Q: How does a small protein hold a surface where charged side chains lie among greasy ones? That is the problem posed by this site on a bacterial RelA/SpoT domain-containing protein.

The target is: MTPKKLSRRAVCFYHRYGEELEAIRQLLHIQLEKLALACTLENRLPRKAIKVVSRTKELKNFLFKLEKMGWPEFYLPSEIIHDLVGARIVCWFQEDCYSMLDLLRDSKRLRLLADSIEDYNKSPKASGYRAIHIHCDVAYDQIVHLNNKHQIITGHMTCEIQIRSIFQDAWGELTHQMHYKMAEAERLQYNELVASLADRLSSEDKAATAIRNLLQKKNDKKQRGGFKDK

The starting 81-residue minibinder is: MKFKFTKEDFEEFKEQQKKSDDDWDYVDFGDLNDFDKWPRPTKYALAVALLKKGATEDQLDKALDAIFNNATSEEFSSIFS

The predicted pose of the binder on its target:
């Protein structure tokens, strides 16, 4: 199949199903917000300590990704990529990134695909990129037309979730945009600088953990001083 | 009625691209005043924007073919004239 035909297929998919993608994004986002709320309550953190953002991948960016992938054949875009709907969880503290992962493992509404877990904190990319990447299966009511009747079936979409600390998120924000602007001649020096920056920011995550531990120690004293232990 | 690409549509698109800043996916900061120098993803974004503004599917098909074949700004614009 030619790149022209694959491009037309992609455009047709977005034209027909773009609103459904947005609806799936909203479903994913709401469930993640509820998990973030539960996490902050359990750990006695301000609600702002965990932020959820989400997006549908725009058609222009899907077309660019097809070009970079060498124009693989597909009937539906969801066959070849799993981030048509994506979410990002940004935590003040690295420990809460793992708490959110644990909650996702136990979620009844978002089916975590266990084999999809990539912990780049343990095995950073060559660039220095660190995060946790997972995929979840999101179920939704899909309306189909069969035998001149509307029927509801359970549709499914695999969505990507990235879990980052605020330092990892800042690094990602800075480096992603600069990477596409960097001239080839400067690319090697740039790569060394961003990898070094990632290492230093990883140390700041450790410093932030020390702050979190101090805060939790203070909260434990308040509980013992006036309330039952829990 | 065939959709016609206006200067106002072009300027609106350029303003939208400046505001669409996302570290998740590709972000293009190329010279938005010179269509011939745009990366292909930016040209795809324009074609999609024109479809949403009322371009016909036939115009979109021709625009996608033109982009794939490295059409000039004149060739691309002629599809919507």
């Amino acid at each position: 199949m030619t790149p022209k035909k694959l491009s037309r297929r992609a455009v047709c998919f977005y034209h027909r199903y773009g609103e459904e993608l947005e609806a799936i994004r909203q479903l994913l986002h709401i469930q993640l917000e509820k998990l973030a709320l539960a996490c902050t309550l359990e750990n006695r953190l301000p609600r702002k300590a965990i932020k959820v953002v989400s997006r549908t991948k725009e058609l222009k960016n899907f077309l660019f990704k097809l070009e970079k992938m060498g124009w693989p054949e597909f009937y539906l875009p969801s066959e070849i990529i799993h981030d048509l709907v994506g979410a990002r969880i940004v935590c003040w503290f690295q420990e809460d990134c793992y708490s959110m992962l644990d909650l996702l493992r136990d979620s009844k509404r978002l089916r975590l695909l266990a084999d999809s877990i990539e912990d780049y904190n343990k095995s950073p990319k060559a660039s220095g990129y660190r995060a946790i990447h997972i995929h979840c299966d999101v179920a939704y009511d899909q309306i189909v037309h069969l035998n001149n009747k509307h029927q509801i079936i359970t549709g499914h979409m695999t969505c990507e979730i990235q879990i980052r600390s605020i330092f990892q998120d800042a690094w990602g924000e800075l480096t992603h945009q600069m990477h596409y602007k960097m001239a080839e001649a400067e690319r090697l020096q740039y790569n060394e600088l961003v990898a070094s920056l990632a290492d230093r920011l990883s140390s700041e995550d450790k410093a932030a953990t020390a702050i979190r531990n101090l805060l939790q120690k203070k909260n434990d004293k308040k509980q013992r001083g006036g309330f039952k232990d829990k | 009625m065939k959709f016609k690409f206006t200067k106002e549509d072009f300027e609106e698109f350029k303003e939208q691209q400046k505001k669409s800043d996302d570290d998740w996916d590709y972000v293009d900061f190329g010279d938005l005043n010179d269509f011939d120098k745009w990366p292909r993803p930016t040209k795809y974004a324009l074609a999609v924007a024109l479809l949403k503004k009322g371009a016909t599917e036939d115009q979109l098909d021709k625009a996608l073919d033109a982009i794939f074949n490295n059409a000039t700004s004149e060739e691309f614009s002629s599809i919507f004239s």

A: It must pair charges while burying nonpolar surface. All structures and binding effects here are computed rather than measured. Each mutant carries changes to the binder and is compared with the parent, the best design so far.

Q: Does D22L leave affinity intact?

A: No, predicted affinity drops. Binder loop residue Asp22 only grazes target His176, and the mutant has no reliable pose, so contacts do not explain the loss.

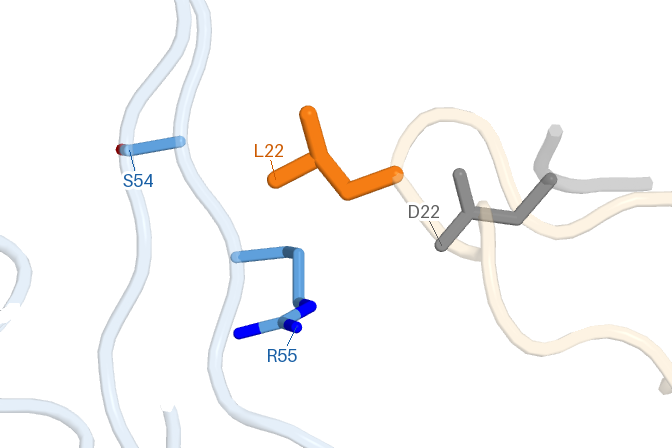
D22L is shown by target Ser54 and Arg55, with the old side chain gray, the new one orange and target residues blue. Only one of the repeated predictions is pictured each time, with dashes for its possible hydrogen bonds; the description keeps to bonds found in a majority of the models.

Q: Is D25A a downgrade from the parent?

A: Yes, a large predicted downgrade. In the same loop, Asp25 forms salt bridges with target Arg55 and Lys57, rests against Asn61 and hydrogen-bonds through its backbone to His176. The mutant cannot be placed confidently, but losing those charge pairs probably outweighs any relief of repulsion from nearby target Asp83.

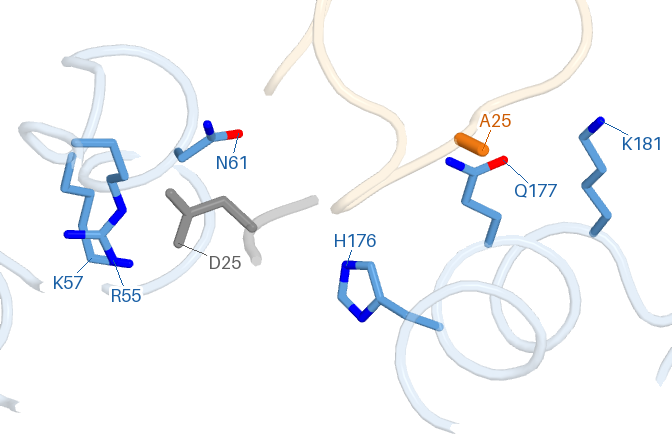
D25A is overlaid on the parent's pose near target Arg55, Lys57 and Asn61.

Q: How does D25L alter the interaction?

A: It is greatly diminished in the prediction, with no dependable pose. Leucine offers more bulk than alanine, but apparently that cannot replace a carboxylate facing target Arg55 and Lys57.

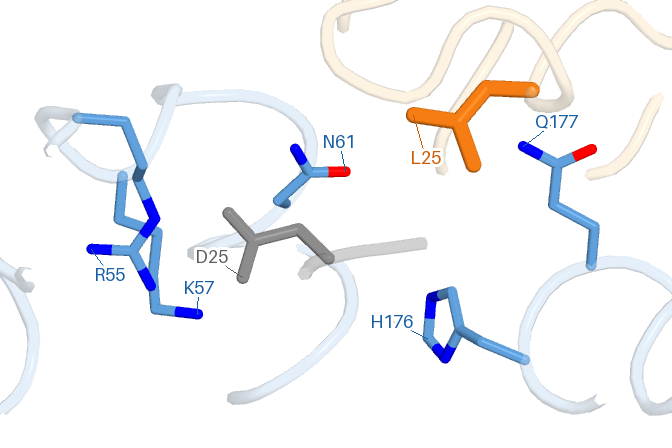
D25L is overlaid near target Arg55, Lys57 and His176.

Q: Does affinity survive D25I/V48M?

A: No, it is predicted to fall. The Asp25 charge goes again, while Val48, which touches target Leu59 from the binder's second helix, becomes longer and more flexible. The pose is uncertain, and this pair alone cannot apportion blame.

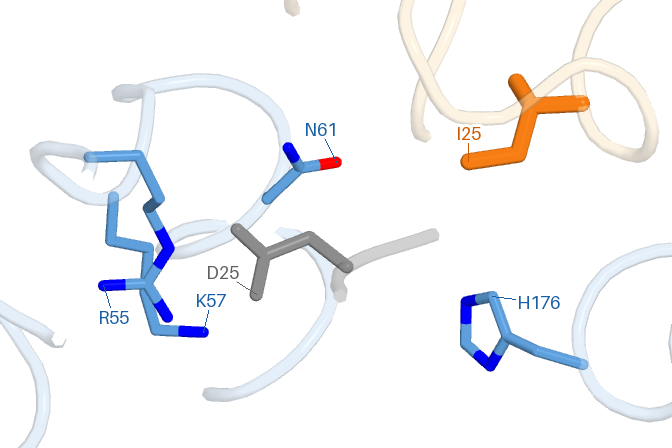
D25I is overlaid near target Arg55, Lys57 and Asn61.

Q: Should D25I alone count as a downgrade?

A: Yes, modelled binding weakens even without V48M. Every nonpolar replacement loses, suggesting that the Asp25 salt bridges matter. Without a trustworthy pose, it is unclear why isoleucine costs less than alanine or leucine.

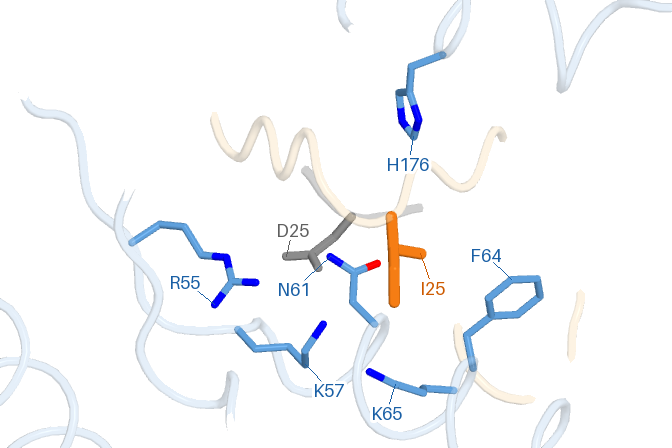
D25I appears with target Arg55, Lys57 and Phe64.

Q: What does D22P/L51F do to the interaction?

A: It sharply weakens predicted binding. Asp22 only brushes target His176, as second-helix Leu51 does target Val11 and His15. Proline may restrict the loop, or phenylalanine may crowd its neighbours, but no reliable pose settles the matter.

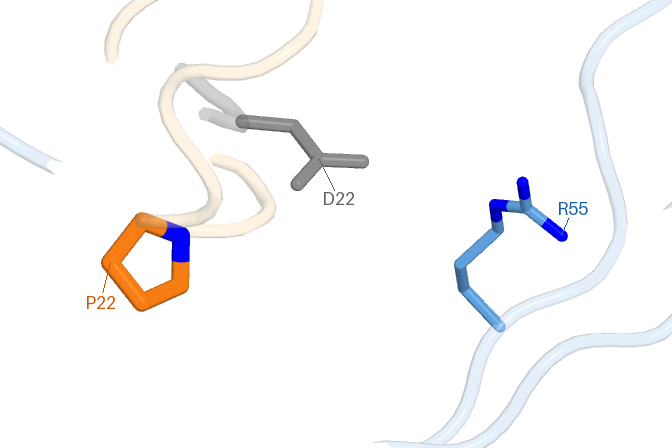
D22P is overlaid beside target Arg55.

Q: Does D21L/D23N preserve affinity?

A: No, computed affinity drops. In the parent's loop, Asp21 hydrogen-bonds to target Gln177, and Asp23 forms salt bridges with target Arg88 and Arg164. Leucine's side chain cannot hydrogen-bond and asparagine is uncharged, so either could contribute, though the new pose is unresolved.

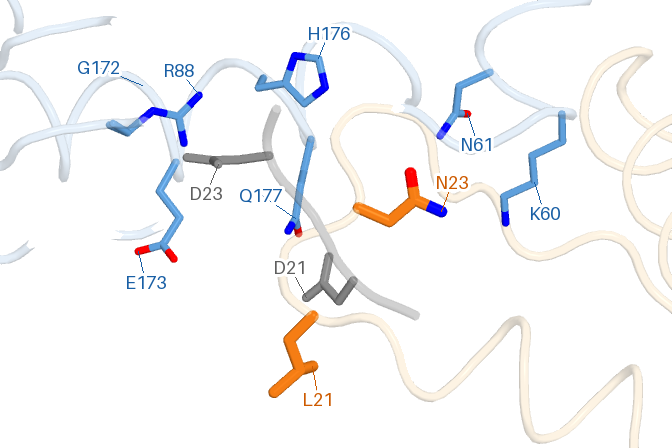
D21L/D23N is overlaid near target Arg88, Glu173 and Gln177.

Q: Is W24E/D61Q a step down?

A: Yes, a steep one in the prediction, leaving no convincing pose. Binder loop residue Trp24 lies against the target's strands at Val53, Ser54, Arg55, Gly86, Ala87 and Arg88, a broad surface that glutamate is unlikely to cover. However, third-helix Asp61 also gives up its salt bridge to target Arg8, so the cost may be shared.

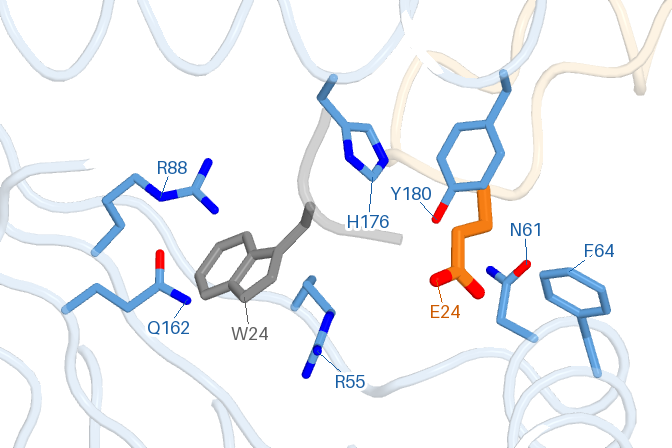
W24E is overlaid near target Arg55 and Arg88.

Q: How does V27N/D61A affect binding?

A: Binding is expected to be much weaker. Loop residue Val27 has no steady partner on the target, whereas Asp61 pairs with target Arg8. Losing that charge is a plausible cause, but the pose is uncertain and asparagine could also disturb the loop.

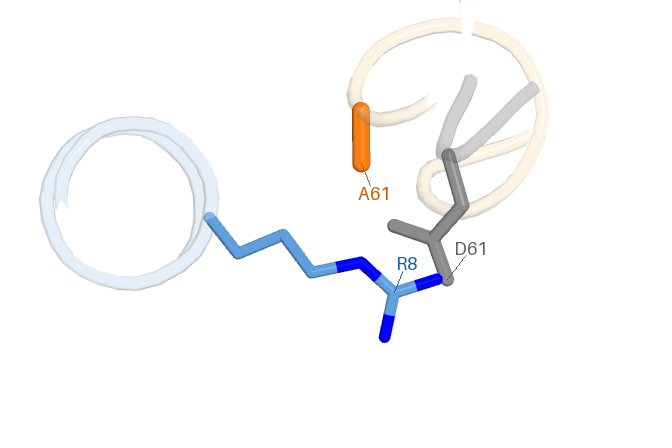
D61A appears beside target Arg8.

Q: Does P41A/L64R leave affinity intact?

A: No, predicted affinity falls a long way. Pro41 in the binder's second helix meets target Phe64, and Leu64 in its third lies along target Arg8. Alanine removes a ring, and arginine could bring like charges together. Both are inferences, with no confident placement to support them.

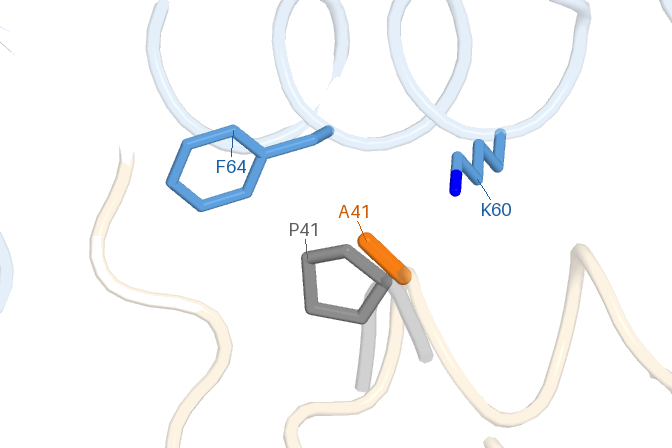
P41A is overlaid near target Lys60 and Phe64.

Q: Would F29A/P41M be a downgrade?

A: Yes, according to the prediction. Binder loop residue Phe29 merely skims target Gln177 and Lys181, while Pro41 sits against target Phe64. Removing the aromatic ring or the rigid proline might loosen the local structure, but the mutant's pose is unresolved.

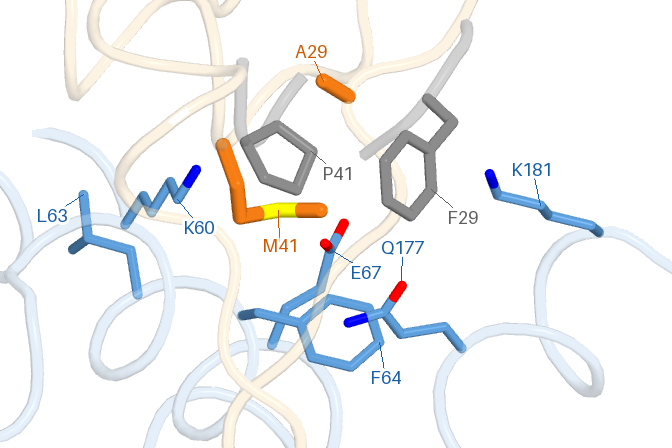
F29A/P41M appears with target Lys60, Phe64, Gln177 and Lys181.

Q: State how Y44H/D65Q alters the interaction.

A: The modelled interaction is diminished, and the starting design remains the parent. Second-helix Tyr44 leans on target Leu63, and third-helix Asp65 pairs with target Lys4 and Arg8. Poorer packing or lost charge could be responsible, as no firm pose distinguishes them.

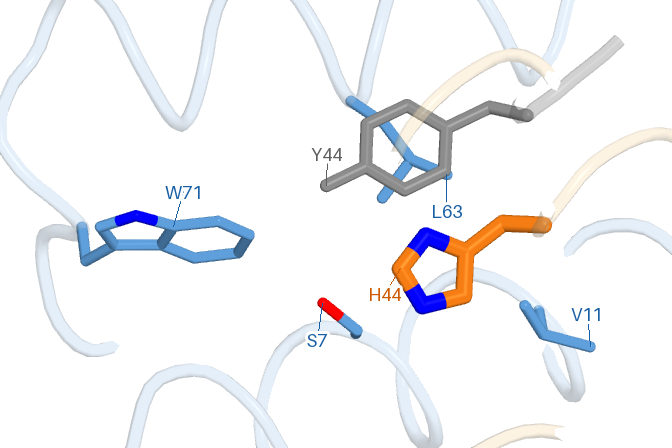
Y44H appears with target Ser7, Val11 and Leu63.

Q: Does T42V/V48L preserve affinity?

A: Predicted affinity actually rises greatly, and both changes enter the parent. Where Val48 reaches only target Leu59, Leu48 also meets Val11, Tyr14 and His15, apparently filling space between target helices. Also in the second helix, Thr42 has no steady contact and Val42 just grazes target Lys60. That makes leucine the likelier contributor, though neither change is isolated.

Elsewhere, binder Val27 settles against target Phe64, and the loop gains backbone hydrogen bonds to target Asn61 and His176. Binder Asp21 and Asp23 let go of target Gln177 and Glu173, respectively.

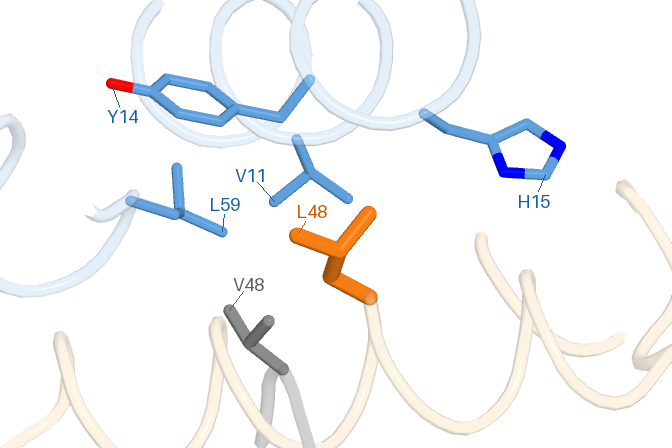
V48L appears with target Val11, Tyr14, His15 and Leu59.

Q: Is Y44I a downgrade from this parent?

A: No, it is a predicted upgrade and is carried forward. Tyr44 touches target Ser7 and Leu63, while Ile44 keeps only Leu63. Binder Pro39 and Pro41 gain packing against target Phe64, and binder Leu64 against target Lys4, although the backbones of binder Asp23 and Asp25 lose hydrogen bonds. The smaller nonpolar side chain may let the helices seat better.

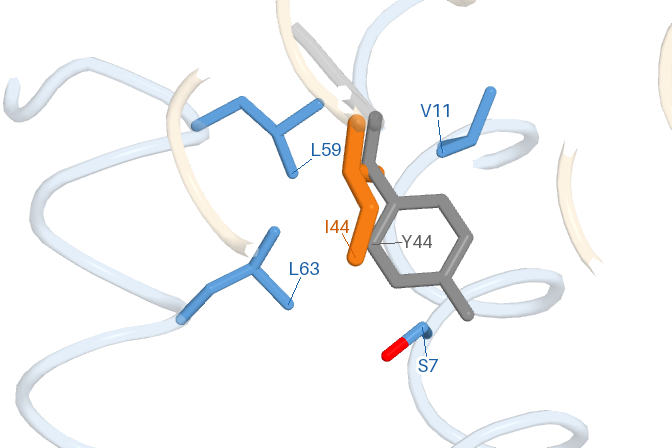
Y44I appears with target Ser7, Leu59 and Leu63.

Q: What effect does Y26F/S81Q have on the interaction?

A: It leaves computed binding about the same, so the parent stays. Loop residue Tyr26 lies against target His176 and Tyr180. Phe26 keeps that packing and adds target Gln177, but lacks the backbone hydrogen bond to His176. Binder position 81 makes no lasting contact either way, so the tyrosine hydroxyl looks dispensable.

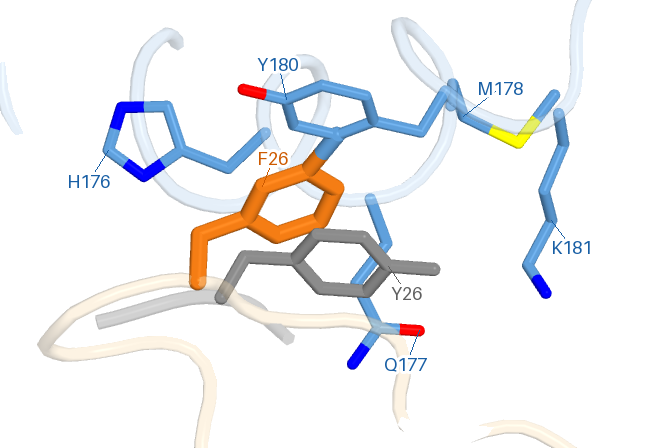
Y26F appears with target His176, Gln177 and Tyr180.

Q: Does affinity hold with Y26D/L60V?

A: Yes, predicted affinity is essentially intact, and the parent is kept. Asp26 leaves target His176 but still touches Tyr180 and now hydrogen-bonds to it. In the third helix, Val60 scarcely reaches target Val11, which Leu60 contacts.

Binder Asp23, Asp28 and Asp61 gain packing, while binder Pro39 and Pro41 release target Phe64 and binder Glu57 loses its salt bridge to target Arg8. These gains and losses may cancel.

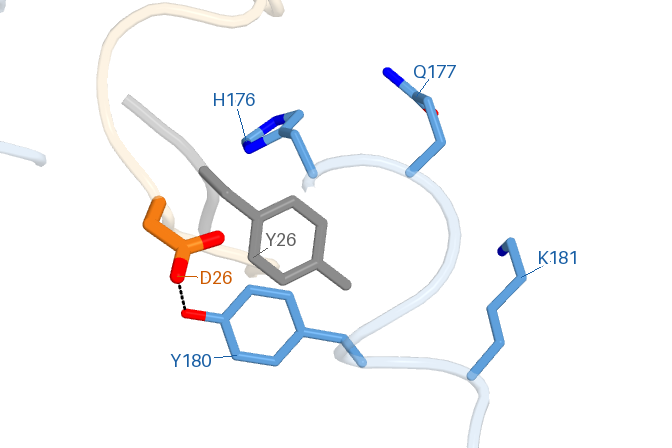
Y26D appears with target His176 and Tyr180.

Q: Should F5M/F29L be considered a downgrade?

A: No, it is an upgrade in the prediction, and both changes are kept. In this parent, Phe29 rests on target Lys60 and Phe64, whereas Leu29 retains only Lys60. Binder loop position 5 has no steady target contact before or after. The contacts do not explain the gain, and neither change can be credited alone.

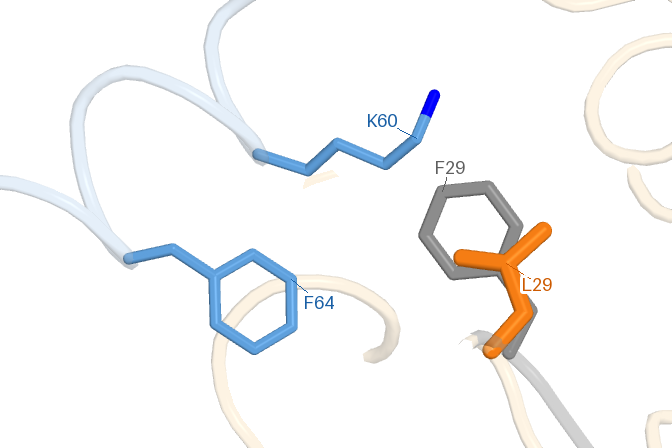
F29L appears with target Lys60 and Phe64.

Q: Which design ranks best overall?

A: The one carrying F5M/F29L/T42V/Y44I/V48L, which is predicted to bind far better than the start and has a confidently modelled interface.

Its sequence is: MKFKMTKEDFEEFKEQQKKSDDDWDYVDLGDLNDFDKWPRPVKIALALALLKKGATEDQLDKALDAIFNNATSEEFSSIFS

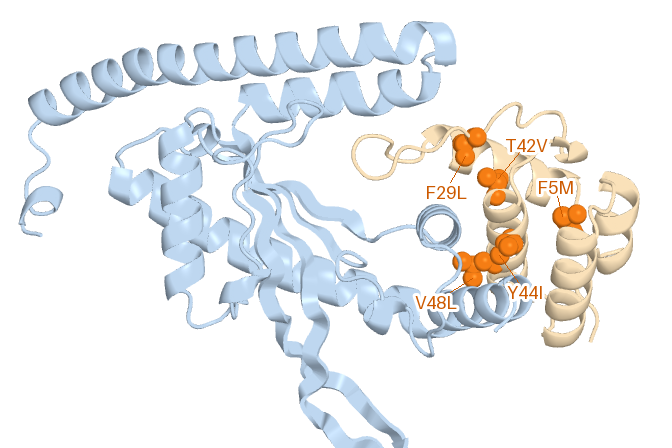
The whole complex shows the target in pale blue and the binder in pale orange, with side chains that differ from the start as orange spheres.

Q: What does this target want from a binder?

A: The predictions favor a loop with a broad aromatic at position 24 against the target's strands and an aspartate at 25 facing target Arg55 and Lys57. On the second helix, they favor leucine at 48 between target helices, isoleucine at 44 against target Leu63, and proline at 41 against target Phe64. The best design's third helix offers the acidic Glu57, Asp61 and Asp65 to target Arg8 and Lys4, alongside nonpolar packing from binder Leu60, Leu64 and Phe68. Binder position 26 appears tolerant.

They argue most directly against nonpolar replacements for Asp25 and leucine at 22. Paired changes also suggest, less firmly, that a binder should avoid losing Trp24, neutralizing its other interface acids or placing a positive charge beside target Arg8.